# Pairing an Antibody Loop with a β-Strand of bS6

## The chemical problem

A β-strand is an awkward surface to recognise. Its backbone offers hydrogen bonds that any sequence could satisfy, while its side chains alternate between greasy and polar, so a binder must pair with the one and match the other. The target here is bS6, a protein of the bacterial small ribosomal subunit, and the strand is R87 to A92, which reads R, Y, L, I, T, A. Around it lie the charged residues K2 and E5, the nonpolar M7 and W43, and the loop residues Y50, Q93 and S94.

Target sequence: MKQYEIMNIYKLELGEEGAKELSSKVQENIDSNGGKVSASNFWGKRKFAYEMNKQREGFYEVINFEIDPSKLKKFETKLKLMNGVFRYLITAQS

The binder is an antibody Fv. H: marks its heavy chain and L: its light chain; residues without a prefix belong to the target. Numbering runs sequentially along each chain.

Starting sequence: VH: QVQLQESGPGLVKPSETLSLTCTVSGFSVSDNTWSWIRQPPGKGLEWIGYIDDSGRQYFHSPLKSRVTISVDTSKNQFSLKLSSVTAADTAVYYCAKHIVTTTSEGTTGGSIDYWGQGTLVTVSS VL: DIQMTQSPSSLSASVGDRVTITCRASENIDFYLAWYQQKQGKAPKLLLYALIPPADGVPSRFSGSGSGTDYTLTISSLQPEDFATYFCQHQYSYPLTFGQGTKLEIK

Computed backbone of the complex, before any changes:
Amino acid sequence: MKQYEIMNIYKLELGEEGAKELSSKVQENIDSNGGKVSASNFWGKRKFAYEMNKQREGFYEVINFEIDPSKLKKFETKLKLMNGVFRYLITAQS
Amino acid sequence: QVQLQESGPGLVKPSETLSLTCTVSGFSVSDNTWSWIRQPPGKGLEWIGYIDDSGRQYFHSPLKSRVTISVDTSKNQFSLKLSSVTAADTAVYYCAKHIVTTTSEGTTGGSIDYWGQGTLVTVSS
Amino acid sequence: DIQMTQSPSSLSASVGDRVTITCRASENIDFYLAWYQQKQGKAPKLLLYALIPPADGVPSRFSGSGSGTDYTLTISSLQPEDFATYFCQHQYSYPLTFGQGTKLEIK
């Protein structure tokens, strides 16, 4: 088991409640791969500029979790299929 | 608590090898990714490279032919060797705990969450 | 290699001022950018990664914004302990590269 942090940006059109619902599905994906969520911190709506001076907003969340490194790829593969997740960043903590 | 401490000679002659060791406490050296960064006097920071928990190394390309990073798990240490030094290699050298990050765009990069205090290495005859 | 360019190179401000420091990447790094604070004679300290503070806590007066190639670090109300040099660093790919730094001096 190794410590990770993921920062997710959820699409704005989901709304806050839809983003929180998708957050629950992300956490279920961690659990189904034998991982364990240790903390989650939902930052709420944030604004960012993106490509060609377009500006986008999204809901930001930081989740701290443990998972076997051998399962991380499977978790990430499923995460990429979640249409409401616009961007993410996975950080190895330990 | 993570603590990193650089050690090694403060003076190295031109054409010789610069050798530094970082002693790590609070974390296992074998379970983490480690970097060396340097800062020439009065200048900005230059990332040298890393060694990861699998022993894979990656170096900034201008230095690649002269640099080696290694790990000693029995002493909980990692080390830097930079060969064929010149005056341009004079800098404060930092050992660092490298946070590996993977973006949703499929790229891998990082940031640094713990730095050693730094040690000045002067290359001079 | 992605080049990071900071401006200004130095800045003088008074306690209580709102300060902004800019960082530009030579290519799109999305929002994958870290900021460091380096006080005189000390190692850098991570302030922000991916525009947000780490879990260990950084005063709320520090905030990051931007995306693509253009980013800012904002100190909303400058304190005496904020006197330092600030560096940006992209987290997007290897090699890791840093901006040249911005020295913040208190008037």

All structures and binding effects described here are computed predictions, not laboratory results.

In the starting model, the heavy chain's third loop, CDR-H3, runs beside the target strand. The backbones of H:V100, H:T102 and H:S104 pair with those of A92, I90 and Y88. The light chain covers the neighbouring surface, with L:F31 on M7, I9 and R87. This design is the first reference, and a mutant replaces the reference only if it ranks higher.

## CDR-H1 and CDR-H3 along the strand

The first mutant carries H:N32H. H:N32 sits in CDR-H1 and packs against S94, just past the end of the strand. The mutant ranks level with the reference, which stays in place. Histidine keeps the contact with S94 and adds a side-chain hydrogen bond to the backbone of Q93. Since one polar side chain replaces another, the exchange is probably close to neutral here, and the extra bond seems to bring little predicted benefit.

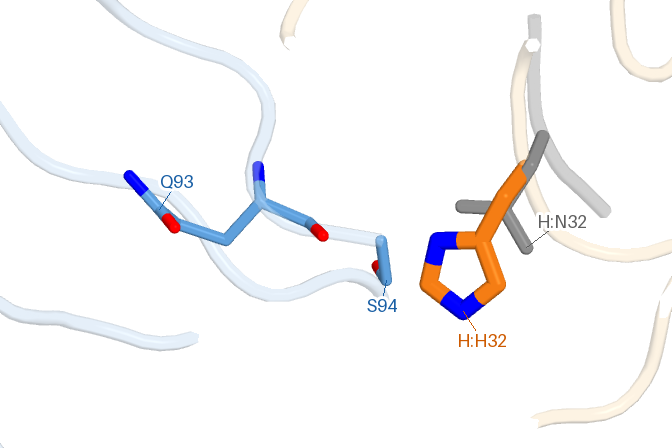
The H:N32H mutation beside Q93 and S94, with the old side chain in gray, the new one in orange and the target's residues in blue. These views use one predicted model apiece and draw its polar contacts as dashes; only those that persist from model to model count as bonds in the text.

The next mutation, H:S104L, falls in CDR-H3. H:S104 packs on R87 and Y88, pairs with Y88 through its backbone, and also hydrogen-bonds to the backbone of Y88 through its side chain. The mutant ranks lower, so the reference is kept. The model does not settle leucine's position reliably, so its new contacts cannot be read. A likely reason is that leucine is bulkier than serine and has no hydroxyl with which to make the side-chain bond.

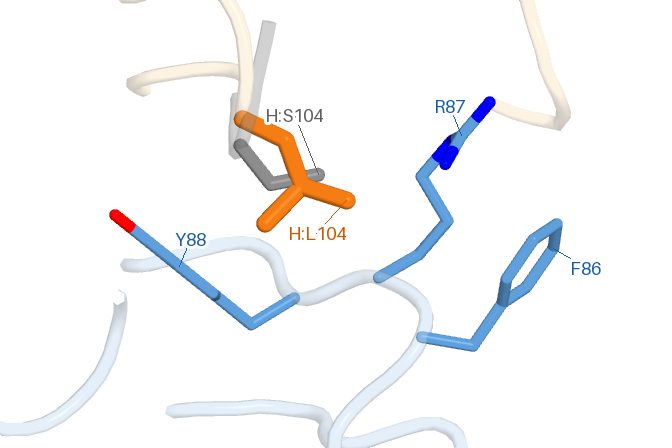
The H:S104L mutation near F86, R87 and Y88, with the mutant laid onto the earlier design's pose.

A double mutant combines H:V100A with H:S104G. H:V100 contributes a backbone pair with A92, and H:S104 has the contacts just described. This mutant is predicted to weaken binding, and the reference does not change. Neither new residue is placed with confidence. Glycine lacks serine's hydroxyl and alanine is smaller than valine, so either loss could matter; the pair cannot say which does.

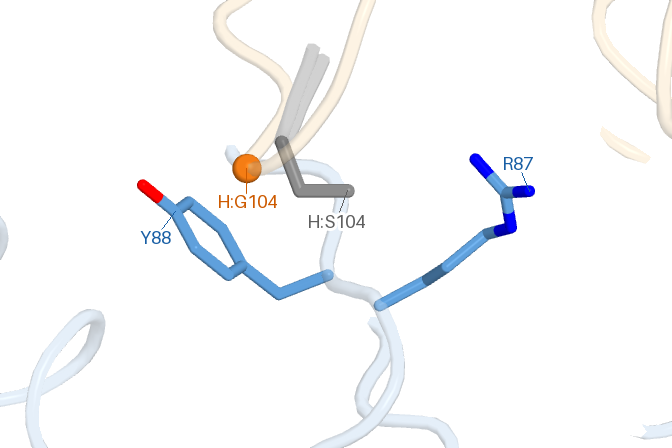
The H:S104G mutation of the double mutant, near R87 and Y88.

H:D31E returns to CDR-H1, where H:D31 makes only a slight contact with K2. No real change in rank follows, and the reference stands. The glutamate's contacts are left uncertain by the model. Both residues are acidic and differ by a single carbon, which fits a neutral result at a position that touches so little.

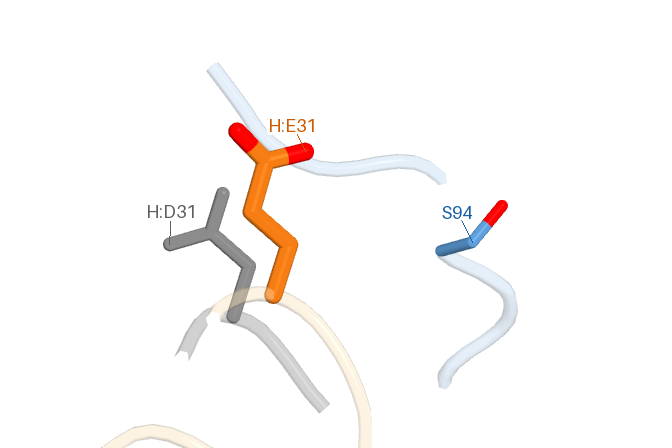
The H:D31E mutation in CDR-H1, drawn with S94.

At the far end of CDR-H3, H:E105D shortens an acid that packs on R87 and forms a salt bridge with it. The mutant is predicted to bind about as well as the reference, which is retained. Aspartate holds no lasting contact with the target, while L:S67 gains one with Y50. The salt bridge therefore appears to be worth little in the prediction, perhaps because L:D30 also pairs with R87 in the reference.

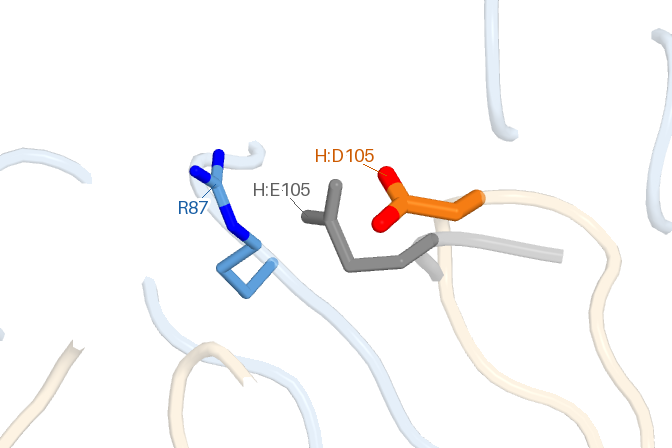
The H:E105D mutation facing R87.

H:F27Y adds a hydroxyl to an aromatic ring that packs on S94. Once more the ranking hardly moves, and the reference remains. The pose of the tyrosine is too uncertain to interpret. The aromatic ring is preserved, which may be why so little changes.

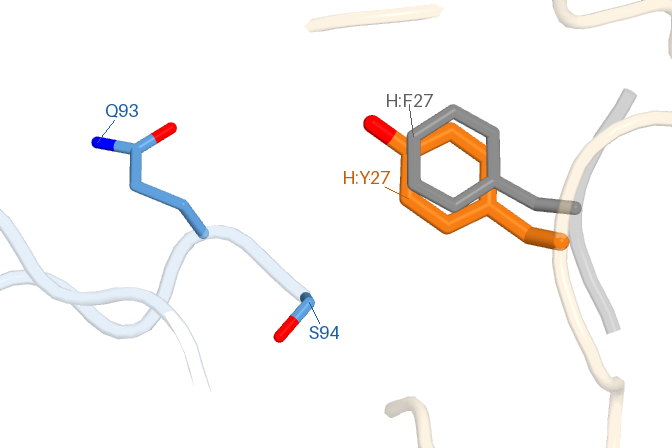
The H:F27Y mutation near Q93 and S94.

## The light-chain loops

Two mutations in CDR-L1 come together: L:N28D and L:F31N. L:N28 has no lasting contact with the target, whereas L:F31 lays its ring on M7, I9 and R87. The mutant ranks lower and is not carried forward. Neither replacement has a dependable pose. Losing a large aromatic side chain from a patch containing M7 and I9 is a plausible cause, but the two mutations are not tested apart.

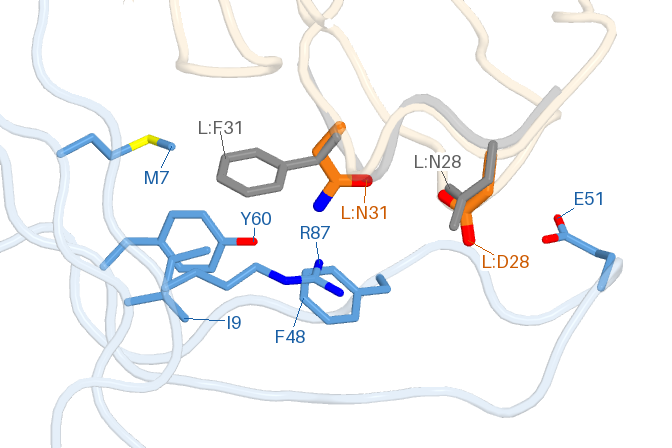
The L:F31N and L:N28D mutations, with M7, I9, F48, E51, Y60 and R87.

In CDR-L3, L:Q91L replaces a polar residue that just grazes L89. Leucine beside leucine might look like a natural match, yet the mutant is predicted to weaken binding, and the reference holds. The model gives no trustworthy position for the new side chain, and the slight original contact does not explain the drop.

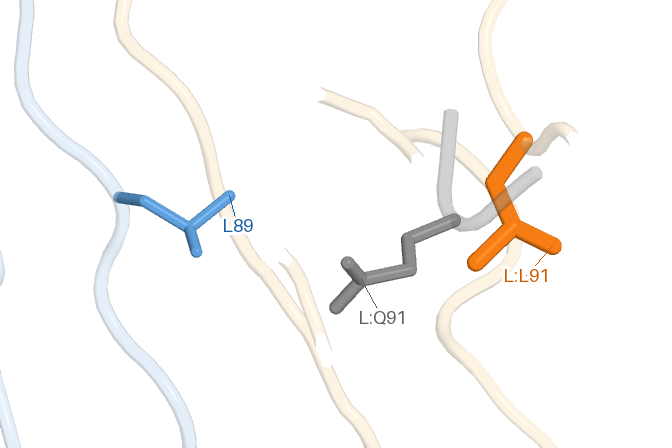
The L:Q91L mutation next to L89.

## CDR-H3 beside R87 to A92

Another double mutant joins H:I99K to H:S104G. H:I99 packs on T91, and H:S104 makes its packing, backbone and side-chain contacts at R87 and Y88. The result ranks lower than the reference, which is unchanged. Both new residues lack a clear pose. Glycine again removes the serine hydroxyl, but its effect cannot be separated from that of the lysine.

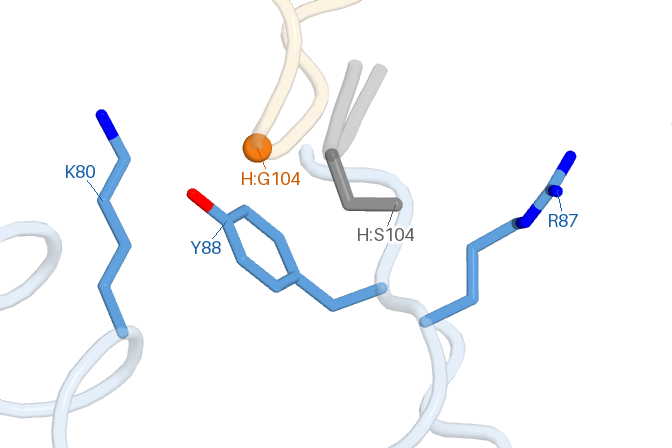
The H:S104G mutation of this double mutant, near K80, R87 and Y88.

H:S104R tests the serine position alone, with the same starting contacts to R87 and Y88. The mutant falls below the reference and is set aside. How the arginine would sit is unresolved. It can form hydrogen bonds, so polarity is not what it lacks; more probably its size and its positive charge, close to R87, are the difficulty.

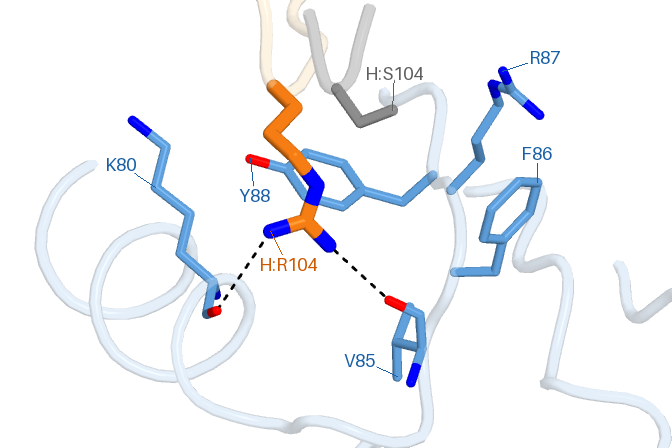
The H:S104R mutation, with K80, V85, F86, R87 and Y88.

H:I99K appears again, now with H:T101V. H:I99 packs on T91, and H:T101 packs on L89 and T91. This mutant ranks higher, a plain gain, and becomes the new reference. Lysine still packs on T91 and valine on L89, while the whole pose shifts. H:D31 now reaches S94, the backbone of L:D30 bonds to R87, and L:F31 moves from M7 and I9 to M52. The backbone pair between H:V100 and A92 is lost. Valine's nonpolar side chain suits L89, which may help, but the two mutations are not separated.

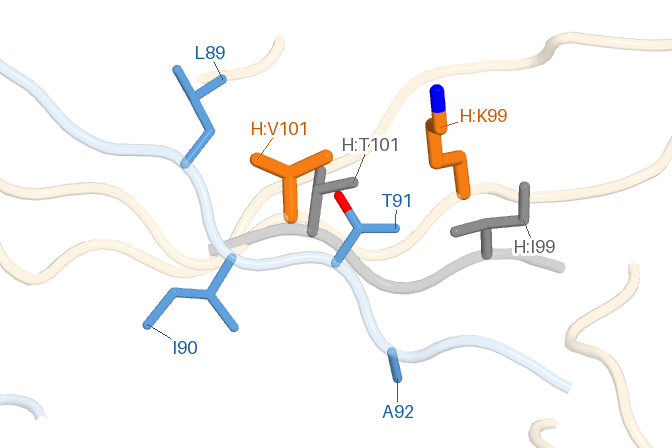
The H:I99K and H:T101V mutations alongside L89, I90, T91 and A92.

## CDR-H3 and CDR-L2 across the site

On this new reference, H:S104V is paired with L:A50T. H:S104 still has its three kinds of contact at R87 and Y88, and L:A50, in CDR-L2, packs on Y50. The pair is predicted to weaken binding, so the reference stays. No firm contacts can be assigned to either new residue. Valine, like leucine, cannot replace the serine's side-chain hydrogen bond, though the threonine may also contribute.

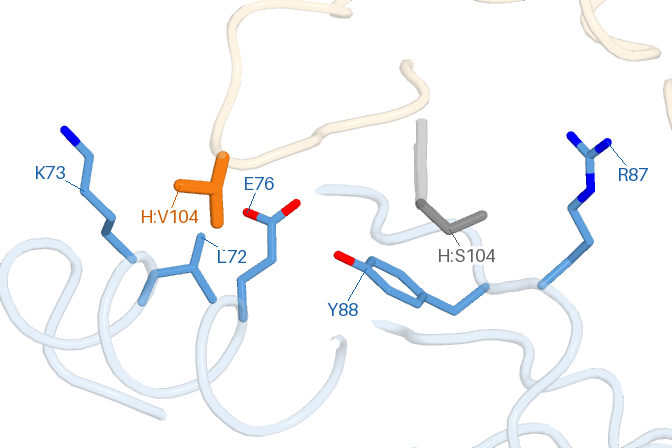
The H:S104V mutation near L72, K73, E76, R87 and Y88, with the mutant laid onto the earlier design's pose.

H:V100A is next made alone. In the current reference, H:V100 has only faint contact with I90, T91 and A92. Even so, the mutant ranks lower and the reference is kept. The alanine is not modelled clearly enough to show what it touches. The loss of nonpolar side chain may count, but such faint contacts explain the result poorly.

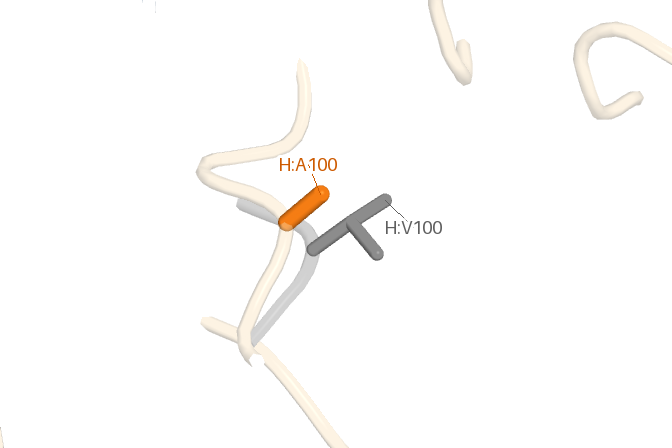
The H:V100A mutation in CDR-H3, where no target residue is close enough to be drawn.

H:T102I alters the middle of the loop, where H:T102 pairs with I90 through its backbone. The mutant ranks far higher than the reference and takes its place. Isoleucine keeps the backbone pair and adds packing on Y4 and I90; a larger nonpolar side chain plausibly suits these neighbours better than threonine. The pose also shifts. H:T33 gains a backbone pair with Q93, and H:D53 now packs on and hydrogen-bonds to S94. In exchange, H:D31 leaves S94, H:V101 leaves L89 and H:S104 no longer packs on R87.

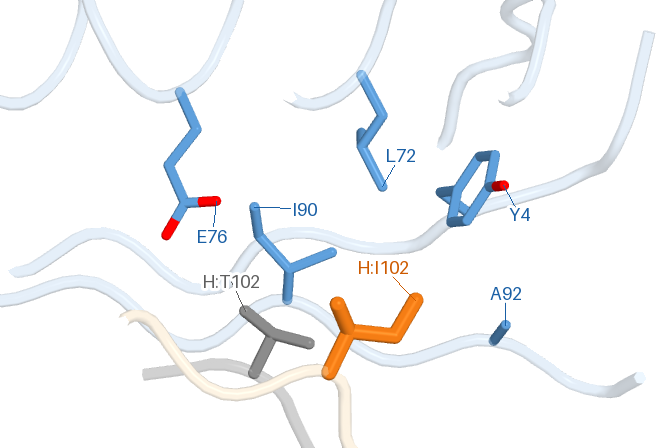
The H:T102I mutation among Y4, L72, E76, I90 and A92.

The new pose gives H:V100 more to do: it pairs with A92 through its backbone and packs on A92 and S94. H:V100A is therefore tried afresh. This time the mutant ranks far lower, and the reference is untouched. The alanine's own pose is not reliable. Its smaller side chain offers less nonpolar surface for packing, which is the likeliest reason.

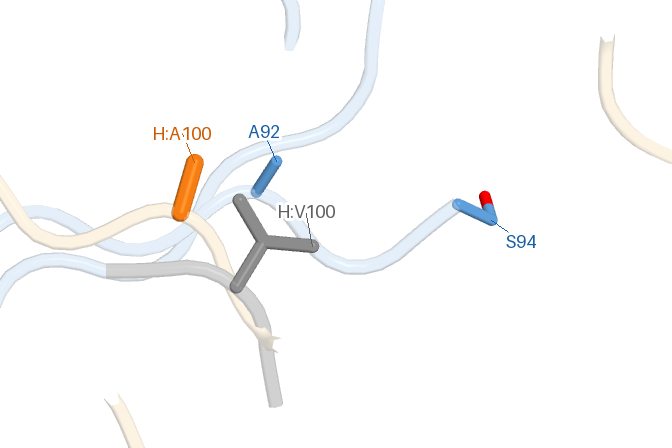
The H:V100A mutation facing A92 and S94.

L:P53L enlarges a CDR-L2 residue that only brushes Y60. The mutant ranks lower, and the reference continues unchanged. Leucine does find nonpolar partners in M7, W43 and V62. H:K99 also gains a hydrogen bond to Q93, H:V101 returns to L89 and H:S104 to R87. But the shifted pose gives up the H:T33 pair with Q93 and both H:D53 contacts with S94. Those losses may outweigh the added nonpolar packing.

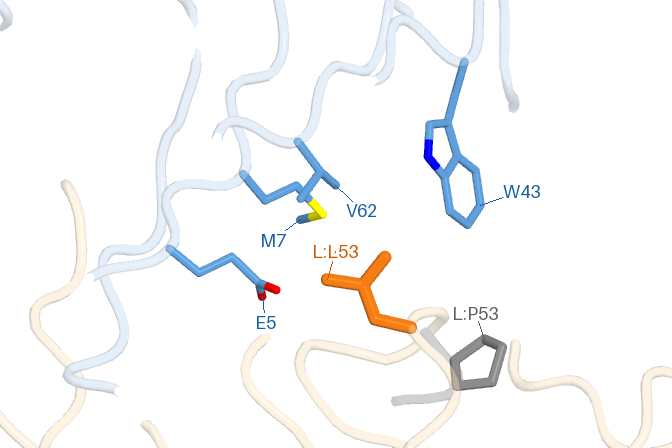
The L:P53L mutation near E5, M7, W43 and V62, with the old binder laid onto the new pose.

The last mutant combines H:V100A with L:P53L. H:V100 still pairs with A92 and packs on A92 and S94, and L:P53 still grazes Y60. The mutant is predicted to weaken binding by a large margin, and the reference stays. Alanine keeps the backbone pair but loses the packing, while leucine packs only on M7. H:V101 and H:T103 gain L89, and H:S104 regains its backbone pair with Y88, yet the contacts of H:T33 and H:D53 disappear again. The reduced side chain at H:100 probably contributes, though the pair does not divide the blame.

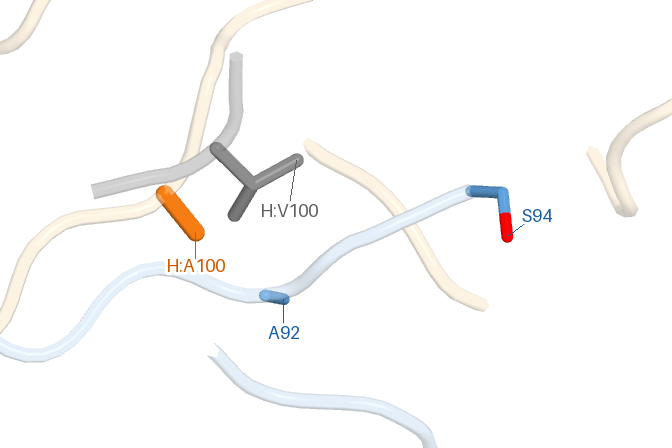
The H:V100A mutation of the double mutant, beside A92 and S94.

The best design overall is thus the reference carrying H:I99K, H:T101V and H:T102I, with the light chain as it began. It ranks far higher than the starting design, and its modelled interface is moderately confident.

Final sequence: VH: QVQLQESGPGLVKPSETLSLTCTVSGFSVSDNTWSWIRQPPGKGLEWIGYIDDSGRQYFHSPLKSRVTISVDTSKNQFSLKLSSVTAADTAVYYCAKHKVVITSEGTTGGSIDYWGQGTLVTVSS VL: DIQMTQSPSSLSASVGDRVTITCRASENIDFYLAWYQQKQGKAPKLLLYALIPPADGVPSRFSGSGSGTDYTLTISSLQPEDFATYFCQHQYSYPLTFGQGTKLEIK

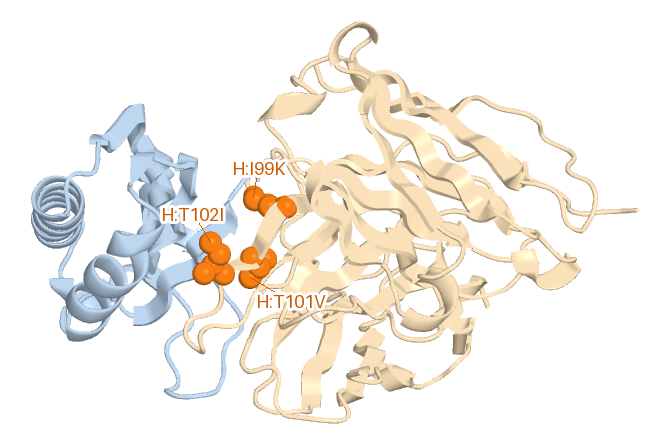
The whole final complex, with the target in pale blue, the binder in pale orange and the side chains that differ from the start as orange spheres.

## What this target wants from a binder

The predictions favor a CDR-H3 that pairs with the strand's backbone and presents a suitable side chain at each step. H:102 is the clearest case: isoleucine keeps the pair with I90 and adds nonpolar packing on I90 and Y4. H:100 should stay valine, because alanine ranks lower in every mutant that contains it, twice as the only mutation, and most heavily once the valine packs on A92 and S94.

H:104 favors serine, small and with a hydroxyl. Leucine and arginine each rank lower alone; glycine and valine do so only in company, so the case against them is less certain. Lysine at H:99 and valine at H:101 are favored as a pair. In the final model the lysine forms a salt bridge with E5 and packs on T91, but the valine has no listed contact, and their separate shares are unknown.

Just past the strand, the final model relies on H:T33 at Q93 and H:D53 at S94. Neither is mutated here, but both sets of contacts vanish in the two mutants with L:P53L, which argues for keeping the proline. On the light chain, L:F31 is best left aromatic, with the caution that its replacement was tested only beside L:N28D. L:Q91 is also better kept, for reasons the contacts do not reveal.

Conservative changes at H:27, H:31, H:32 and H:105 look neutral, although they were tried only on the starting design. What to avoid is bulk or added positive charge at H:104, a trimmed side chain at H:100, and new light-chain packing that costs the heavy chain its hold on Q93 and S94.